# Design review of an antibody Fv against a Fusobacterium DUF3343 protein

The target is a DUF3343 domain-containing protein from Fusobacterium, and the sequence here may be a single domain of it. The site spans a helix face, neighbouring strands and adjoining loops, mixing hydrophobic patches with charged side chains.

Target sequence: MVLEERFLVVSAESTHLVIKVEKTLQGENIECRIIPLPTEISANCGLAIKLDENYLEKVKEIIEKENLEVKISLVEKKGFKKNIINL

Starting Fv: VH: EVQLVQSGAEVKKPGSSVKVSCKASGYTFSHYYISWVRQAPGQGLEWMGEIILFFGFAYYAQKFQGRVTITADESTSTAYMELSSLRSEDTAVYYCARENSGSYDGFQYWGQGTLVTVSS VL: NFMLTQPHSVSESPGKTVTISCTRSSGSVGSYFVQWYQQRPGSAPTTVIYRNDQRPSGVPDRFSGSIDSSSNSASLTISGLKTEDEADYYCQSDDHFNLVAVFGGGTKLTVL

Here is the predicted structure of the unmutated complex.
């Protein structure tokens, strides 16, 4: 049996923006957590936000409403293989 | 039942390294983060670092940056913490701890602790 | 960075109520979850409160957590105090910016 794990990663160009986005999402009762920016998403150092994939549509709505400059990636792991899907 | 079982106590000389293991059971290992927390005799709890098992990526408190390495082996469901260039002030009980849900809700499960004694 | 400040020790008689404070030095305490851990001598810490006021399964309802925005502090309240409650208690919260779990200095609870 191959285990499949999926979650969203929201990234931005600056640490300040990532923290602002986290606060905005938490204000909408979206459970999320800041993590170091995964190297699979970007070679740059920085921060990102990890959250459940079920929040995708709500996160898109909030980002558009608040005019936040972010990138949303879907990260999936199937066995030992990781895939990144830019959304 | 979730369990974290750590390796046994160690006595080390200054300048050496120690590697403590933490074997997890009762849950899907890759779904949760593992932190390492230490406690010097008579002192409080001090967070050292954490590994995000999904990515195999670890990050550390600034105080320990450069001396600590946290790794994991998914095939054995075991996390490791290695602390190098040991000094007497590194004498402490070292705990592994698993976060509850990963949303800033703390460490619901703790290992039994591993005493590391650094003496000259 | 912020600090969490706890009293060094508190004491109270069996059957009474004790409150242990945890004051956050910067940033609003209400914006970040606070956890509480109990640690008996020779043992690993165990969670008694998470997310400010939630009890894990198996923790008696005489343990409660609260937040006070005016003093920027969290509190652990133990009612109906028992001798088995004698332990060290630590509060904890996360620094979202520096990615560090921050613990309070700990409070020794003595049950007289």

All structures and outcomes here are computed rather than measured, so real binding may differ. Numbering is sequential along each chain, and binder residues are marked VH or VL.

In the starting design, CDR-H2 covers target Phe7, Ile35, Pro36 and Pro38, while VH Glu50 and VH Glu99 form salt bridges with target Arg33. VH Tyr104 and CDR-L3 reach the helix. Each candidate is compared with the template, the best design up to that point.

## CDR-H2 and the helix contacts

Swapping VH Phe54 to Asp is predicted to be beneficial. The ring lies against target Glu5, Phe7, Val75 and Lys77; the aspartate keeps the Phe7 contact and forms a salt bridge with target Lys50. The backbone of VH Leu53 also gains a hydrogen bond to target Lys77. A carboxylate plausibly suits these lysine-rich surroundings better than a ring, and this candidate becomes the template.

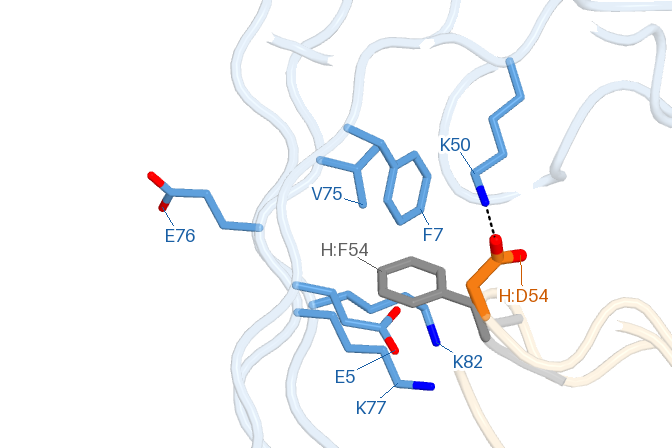
VH Phe54 to Asp, with the old side chain gray, the new one orange, and target residues including Glu5, Phe7 and Lys50 blue. Dashes in these pictures mark polar contacts in a single prediction; some don't hold up in repeat predictions, and the text doesn't count them.

VH Tyr104 to Ile with VL His96 to Leu ranks lower and is dropped. Both original residues hydrogen-bond to target Glu22, and the tyrosine also bonds to the backbone of target Ile34. Aliphatic side chains cannot do this, and the Fv adopts a different pose, with the isoleucine against target Gln26 and the leucine against target Lys23.

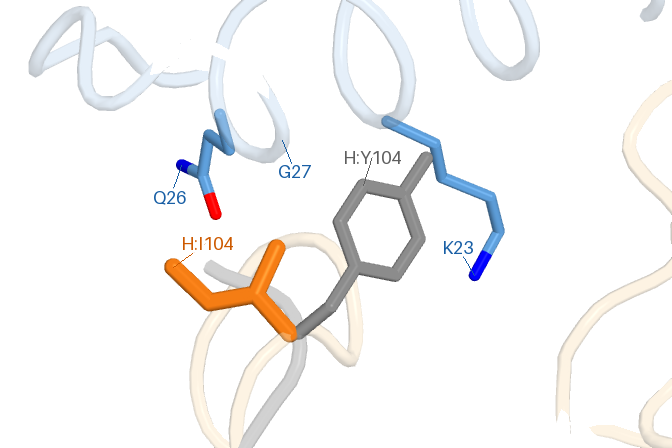
VH Tyr104 to Ile near target Lys23 and Gln26, with the old binder overlaid on the new pose.

VH Phe55 to Tyr with VL Ser31 to Thr is predicted to bind better. The tyrosine stays against target Phe7, Ile35, Pro38 and Lys82, gives up Val9, Glu40 and Val75, and adds a hydrogen bond from its backbone to Lys82. The threonine only grazes target Lys23, to which the serine's backbone was bonded. Both swaps enter the template, though this comparison cannot divide the credit.

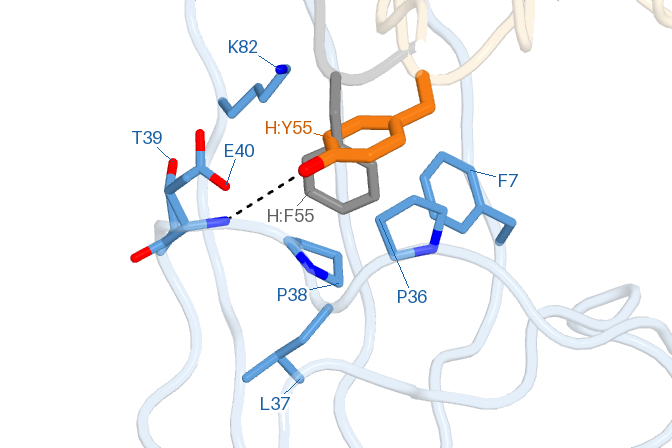
VH Phe55 to Tyr beside target Phe7, Pro38 and Lys82.

Returning VH Tyr55 to Phe by itself is predicted to bind worse. The phenylalanine regains target Val9, Glu40 and Val75, but the backbone bond to Lys82 goes, and VH Ile52 loses touch with target Ile35 and Lys50. Tyrosine appears preferable in this background, despite its narrower footprint, and stays.

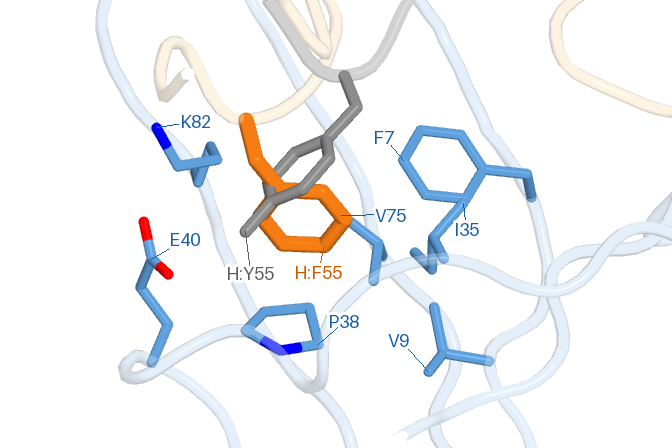
VH Tyr55 to Phe among target Phe7, Val9, Pro38 and Val75.

## The loops around target Arg33 to Pro36

Combining VH Tyr55 to Phe with VH Ser103 to Ala is predicted to be severely damaging, and no reliable complex emerges. The first swap alone costs less, which implicates the alanine in this pairing. The serine bonds to target Arg33 through its backbone, as alanine also could, so the contacts do not explain the extra loss.

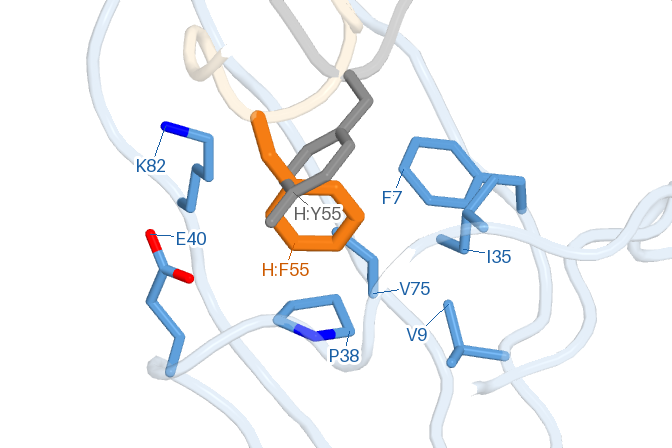
VH Tyr55 to Phe in the paired swap, with target Phe7, Ile35 and Lys82.

A candidate carrying VL His96 to Val and VL Leu99 to Met is expected to be a much weaker binder. In the template, the histidine hydrogen-bonds to target Glu22 and the leucine nestles against target Ile34, Ile35, Pro36 and Leu47. The variant cannot be placed with confidence, so a lost bond and a poorer hydrophobic fit are only possible causes.

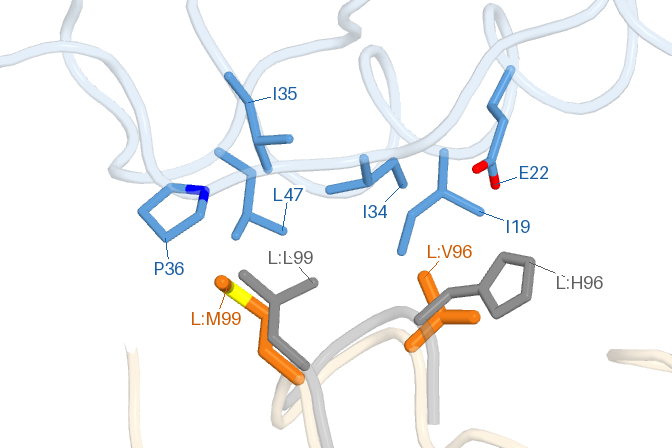
VL Leu99 to Met and VL His96 to Val, overlaid on the earlier pose near target Glu22, Ile34 and Leu47.

VH Ser103 to Ile with VH Tyr104 to Trp ranks far lower. The isoleucine touches target Glu31 in place of the serine's backbone bond to Arg33. The tryptophan still leans on target Arg33 but lacks the tyrosine's hydrogen bonds to Glu22 and the Ile34 backbone. Added bulk seems a poor substitute for these polar contacts, and the template stands.

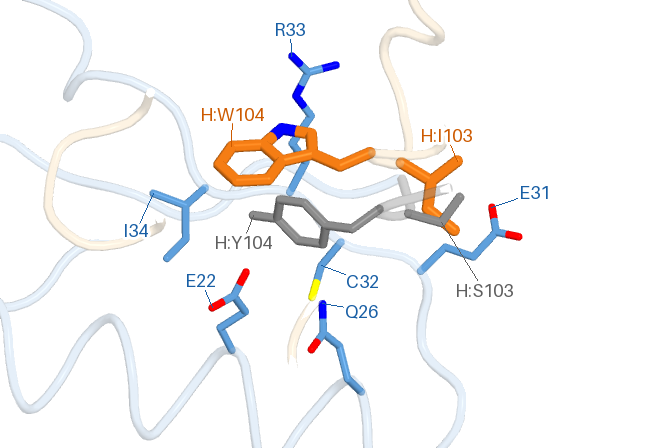
VH Tyr104 to Trp and VH Ser103 to Ile beside target Glu22, Glu31, Arg33 and Ile34.

## The strand surface from target Glu5 to Arg33

Swapping VH Ser30 to Arg and VH Asp54 to Ser together is predicted to be strongly deleterious. The original serine's hydrogen bond to target Glu5 and the aspartate's salt bridge with target Lys50 both disappear. The Fv docks differently, and neither new residue holds a steady contact, although arginine could in principle pair with glutamate.

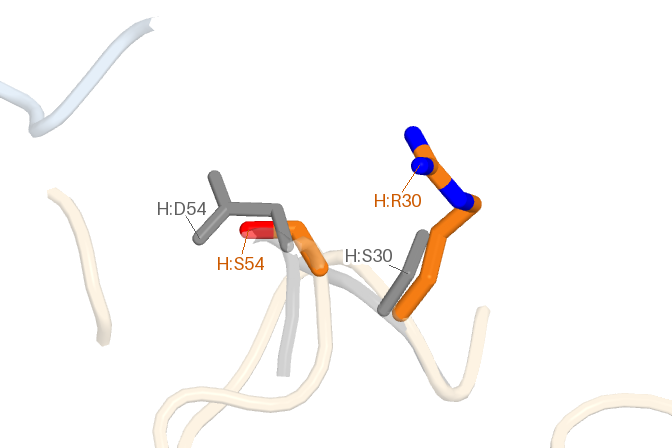
VH Asp54 to Ser and VH Ser30 to Arg, with the old binder overlaid on the new pose and no target residue near enough to draw.

VH Asp54 to Leu with VH Ser103 to Trp is predicted to bind far worse. Leucine cannot keep the salt bridge with target Lys50, and tryptophan may crowd the spot where the serine's backbone bonds to target Arg33. Without a trustworthy pose, both explanations remain tentative.

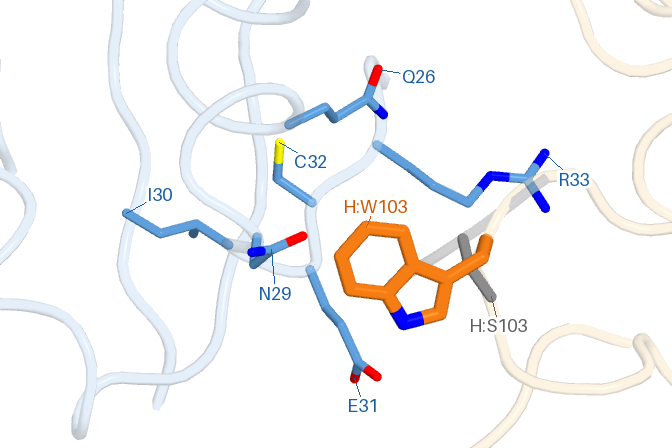
VH Ser103 to Trp, overlaid on the earlier pose near target Gln26, Glu31 and Arg33.

On its own, VH Asp54 to Phe ranks far lower, and its placement is uncertain. This isolates the aspartate, whose pairing with target Lys50 apparently outweighs its closeness to the like-charged target Glu5. The result agrees with the first candidate, and VH Asp54 is retained.

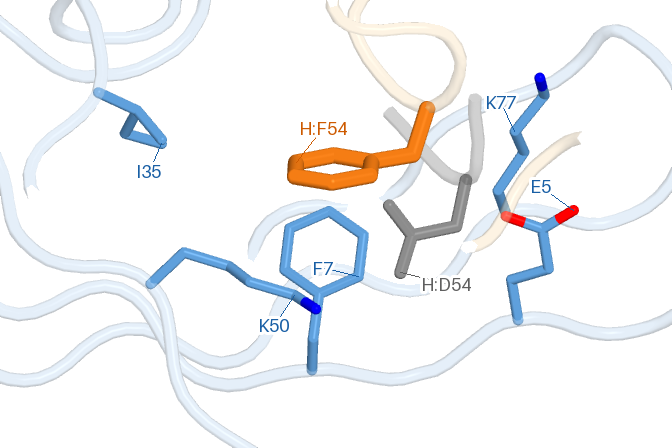
VH Asp54 to Phe among target Glu5, Phe7 and Lys50.

VH Tyr33 to Phe with VL Leu99 to Trp is expected to be a far weaker binder and is set aside. The tyrosine rests on target Arg33, and the leucine on the hydrophobic patch around target Ile34 and Leu47. An indole may be too large there, but no dependable pose results, and the missing hydroxyl could also matter.

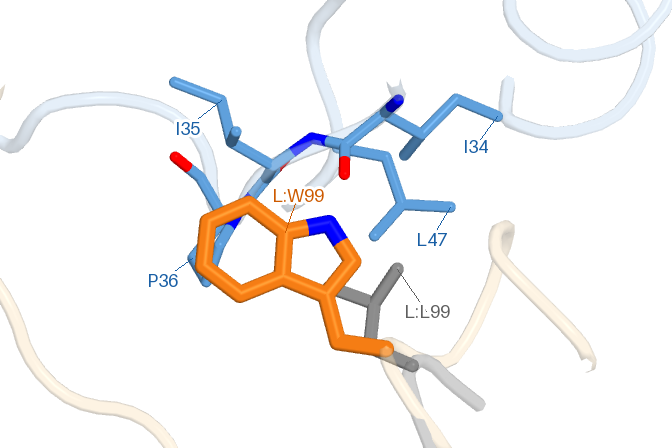
VL Leu99 to Trp, overlaid on the earlier pose against target Ile34, Pro36 and Leu47.

## The base of CDR-H3

Shortening VH Glu99 to Asp is predicted to be highly damaging. The glutamate forms a salt bridge with target Arg33, whereas the aspartate pairs with target Lys23 in an altered pose. The shorter side chain may struggle to reach the arginine in this template, which remains unchanged.

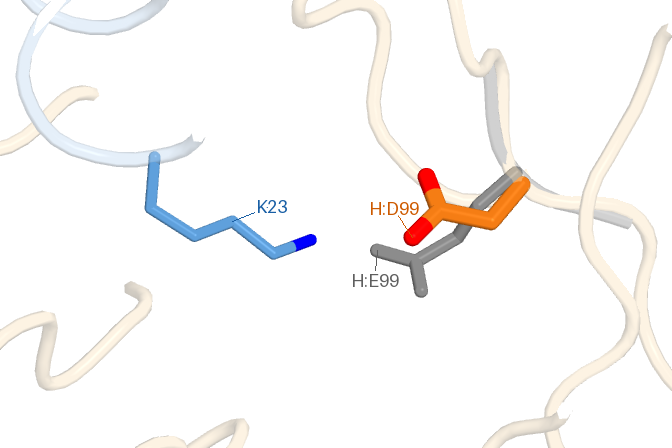
VH Glu99 to Asp with target Lys23, the old binder overlaid on the new pose.

Pairing VH Tyr55 to Phe with VH Glu99 to Asp is predicted to be advantageous. Here the aspartate does reach target Arg33, and the phenylalanine spreads over target Phe7, Val9, Pro38, Glu40, Val75 and Lys82. VH Tyr33 gains a hydrogen bond to target Lys50, and VH Glu74 no longer sits close to the like charge of target Glu5. Each swap alone ranks lower, so they appear interdependent, perhaps because the phenylalanine lets the Fv settle where the shorter acid fits. This candidate becomes the template.

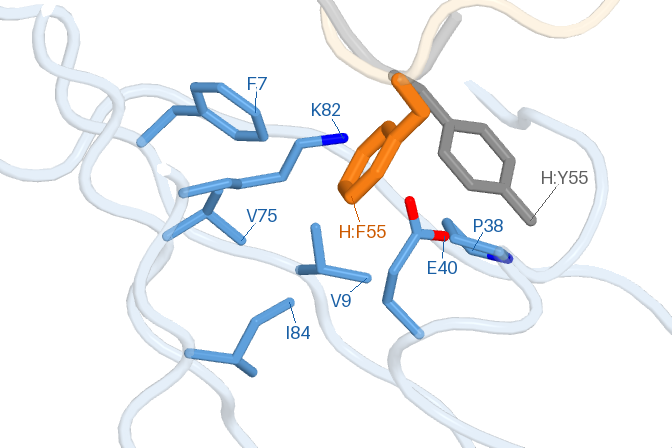
VH Tyr55 to Phe near target Phe7, Val9 and Val75, with the old binder overlaid on the new pose.

## The rim and the Phe7 patch

VL Thr31 to Val is predicted to be neutral. These similarly shaped side chains both rest against target Lys23, suggesting that the hydroxyl adds little. The template keeps threonine.

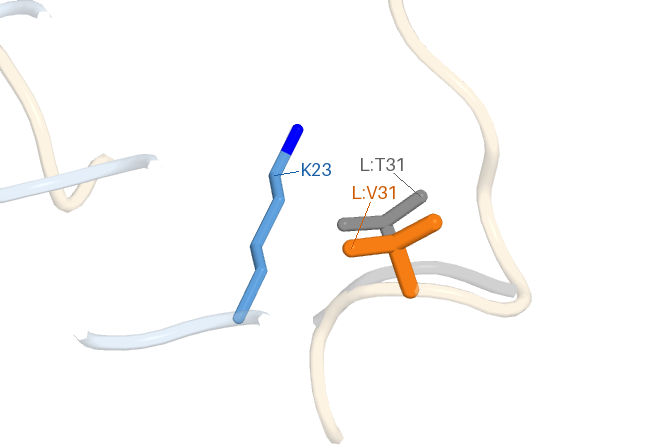
VL Thr31 to Val beside target Lys23.

VH Ser30 to Tyr with VH Phe55 to Met is predicted to bind worse and is not kept. The tyrosine lies on target Leu3 and Glu5 but loses the serine's hydrogen bond to Glu5. The methionine keeps target Phe7 and Pro38, adds Ile35, Lys50 and a backbone bond to Lys82, and leaves Val9, Glu40 and Val75. Either swap could account for the decline.

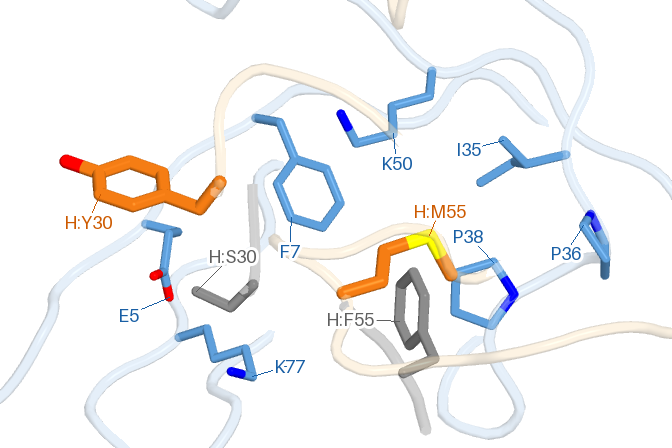
VH Phe55 to Met and VH Ser30 to Tyr with target Glu5, Phe7, Pro38 and Lys50.

The single swap VH Phe55 to Val ranks lower. The pose changes, taking this position from the patch around target Phe7 to target Ile34, Ile35, Pro36 and Leu47. Valine is probably too small to cover the ring's surface, and phenylalanine stays.

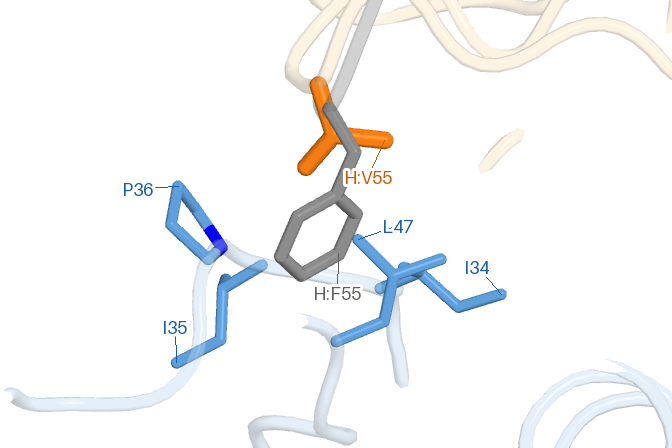
VH Phe55 to Val near target Ile34, Pro36 and Leu47, with the old binder overlaid on the new pose.

VH Asn100 to Trp with VL Phe97 to Ile is predicted to be tolerated, ranking about level with the template. The VH residue bonds to target Arg33 through its backbone, which tryptophan preserves, while the VL contact moves along the helix from target Thr15 to Ile19. Elsewhere, VH Ser103 replaces VH Gly102 in bonding to the target Cys32 backbone, and VH Tyr33 and VH Tyr59 lose hydrogen bonds. Neither swap is adopted.

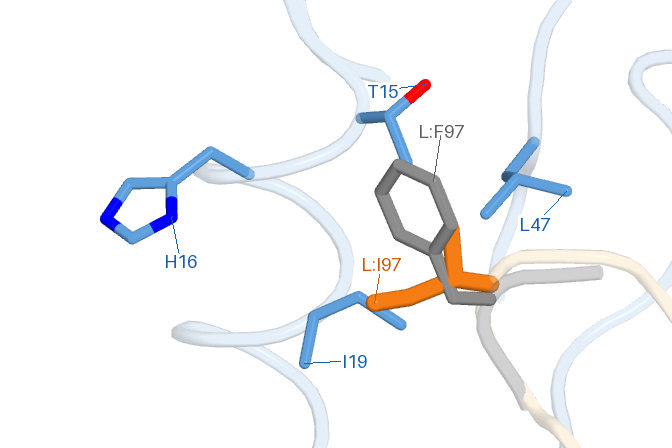
VL Phe97 to Ile beside target Thr15 and Ile19.

## The whole interface

The best design overall carries VH Phe54 to Asp, VH Glu99 to Asp and VL Ser31 to Thr. It is predicted to bind far better than the start, with a confidently modelled interface.

Final Fv: VH: EVQLVQSGAEVKKPGSSVKVSCKASGYTFSHYYISWVRQAPGQGLEWMGEIILDFGFAYYAQKFQGRVTITADESTSTAYMELSSLRSEDTAVYYCARDNSGSYDGFQYWGQGTLVTVSS VL: NFMLTQPHSVSESPGKTVTISCTRSSGSVGTYFVQWYQQRPGSAPTTVIYRNDQRPSGVPDRFSGSIDSSSNSASLTISGLKTEDEADYYCQSDDHFNLVAVFGGGTKLTVL

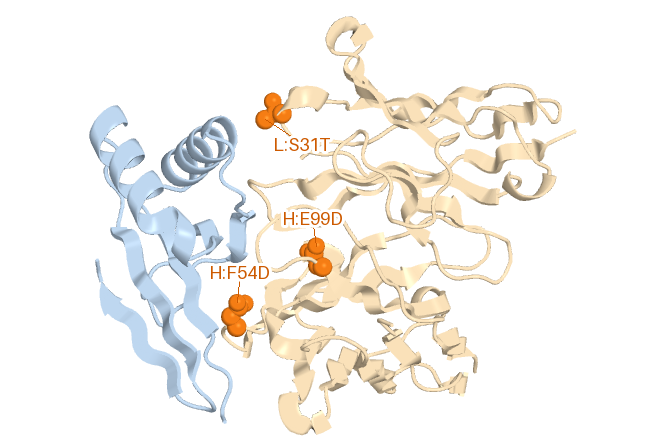
The final complex, with the target pale blue, the binder pale orange and side chains that differ from the start as orange spheres.

The predictions favor acidic partners for the target's basic strand residues: VH Asp54 for target Lys50, and VH Glu50 with an acid at VH 99 for target Arg33. The patch around target Phe7 is best served by an aromatic ring at VH 55, chosen jointly with VH 99. Tyrosine does better with glutamate, and phenylalanine with aspartate ranks highest.

On the evidence of paired swaps only, the predictions also favor keeping the hydrogen-bonding VH Tyr104 and VL His96 at target Glu22, VL Leu99 against target Ile34, Pro36 and Leu47, and small polar serines at VH 30 and VH 103. VL 31, VL 97 and VH 100 appear more permissive. The changes to avoid are removing the charge at VH 54, giving up the ring at VH 55, and replacing the partners of target Glu22 with hydrophobic side chains.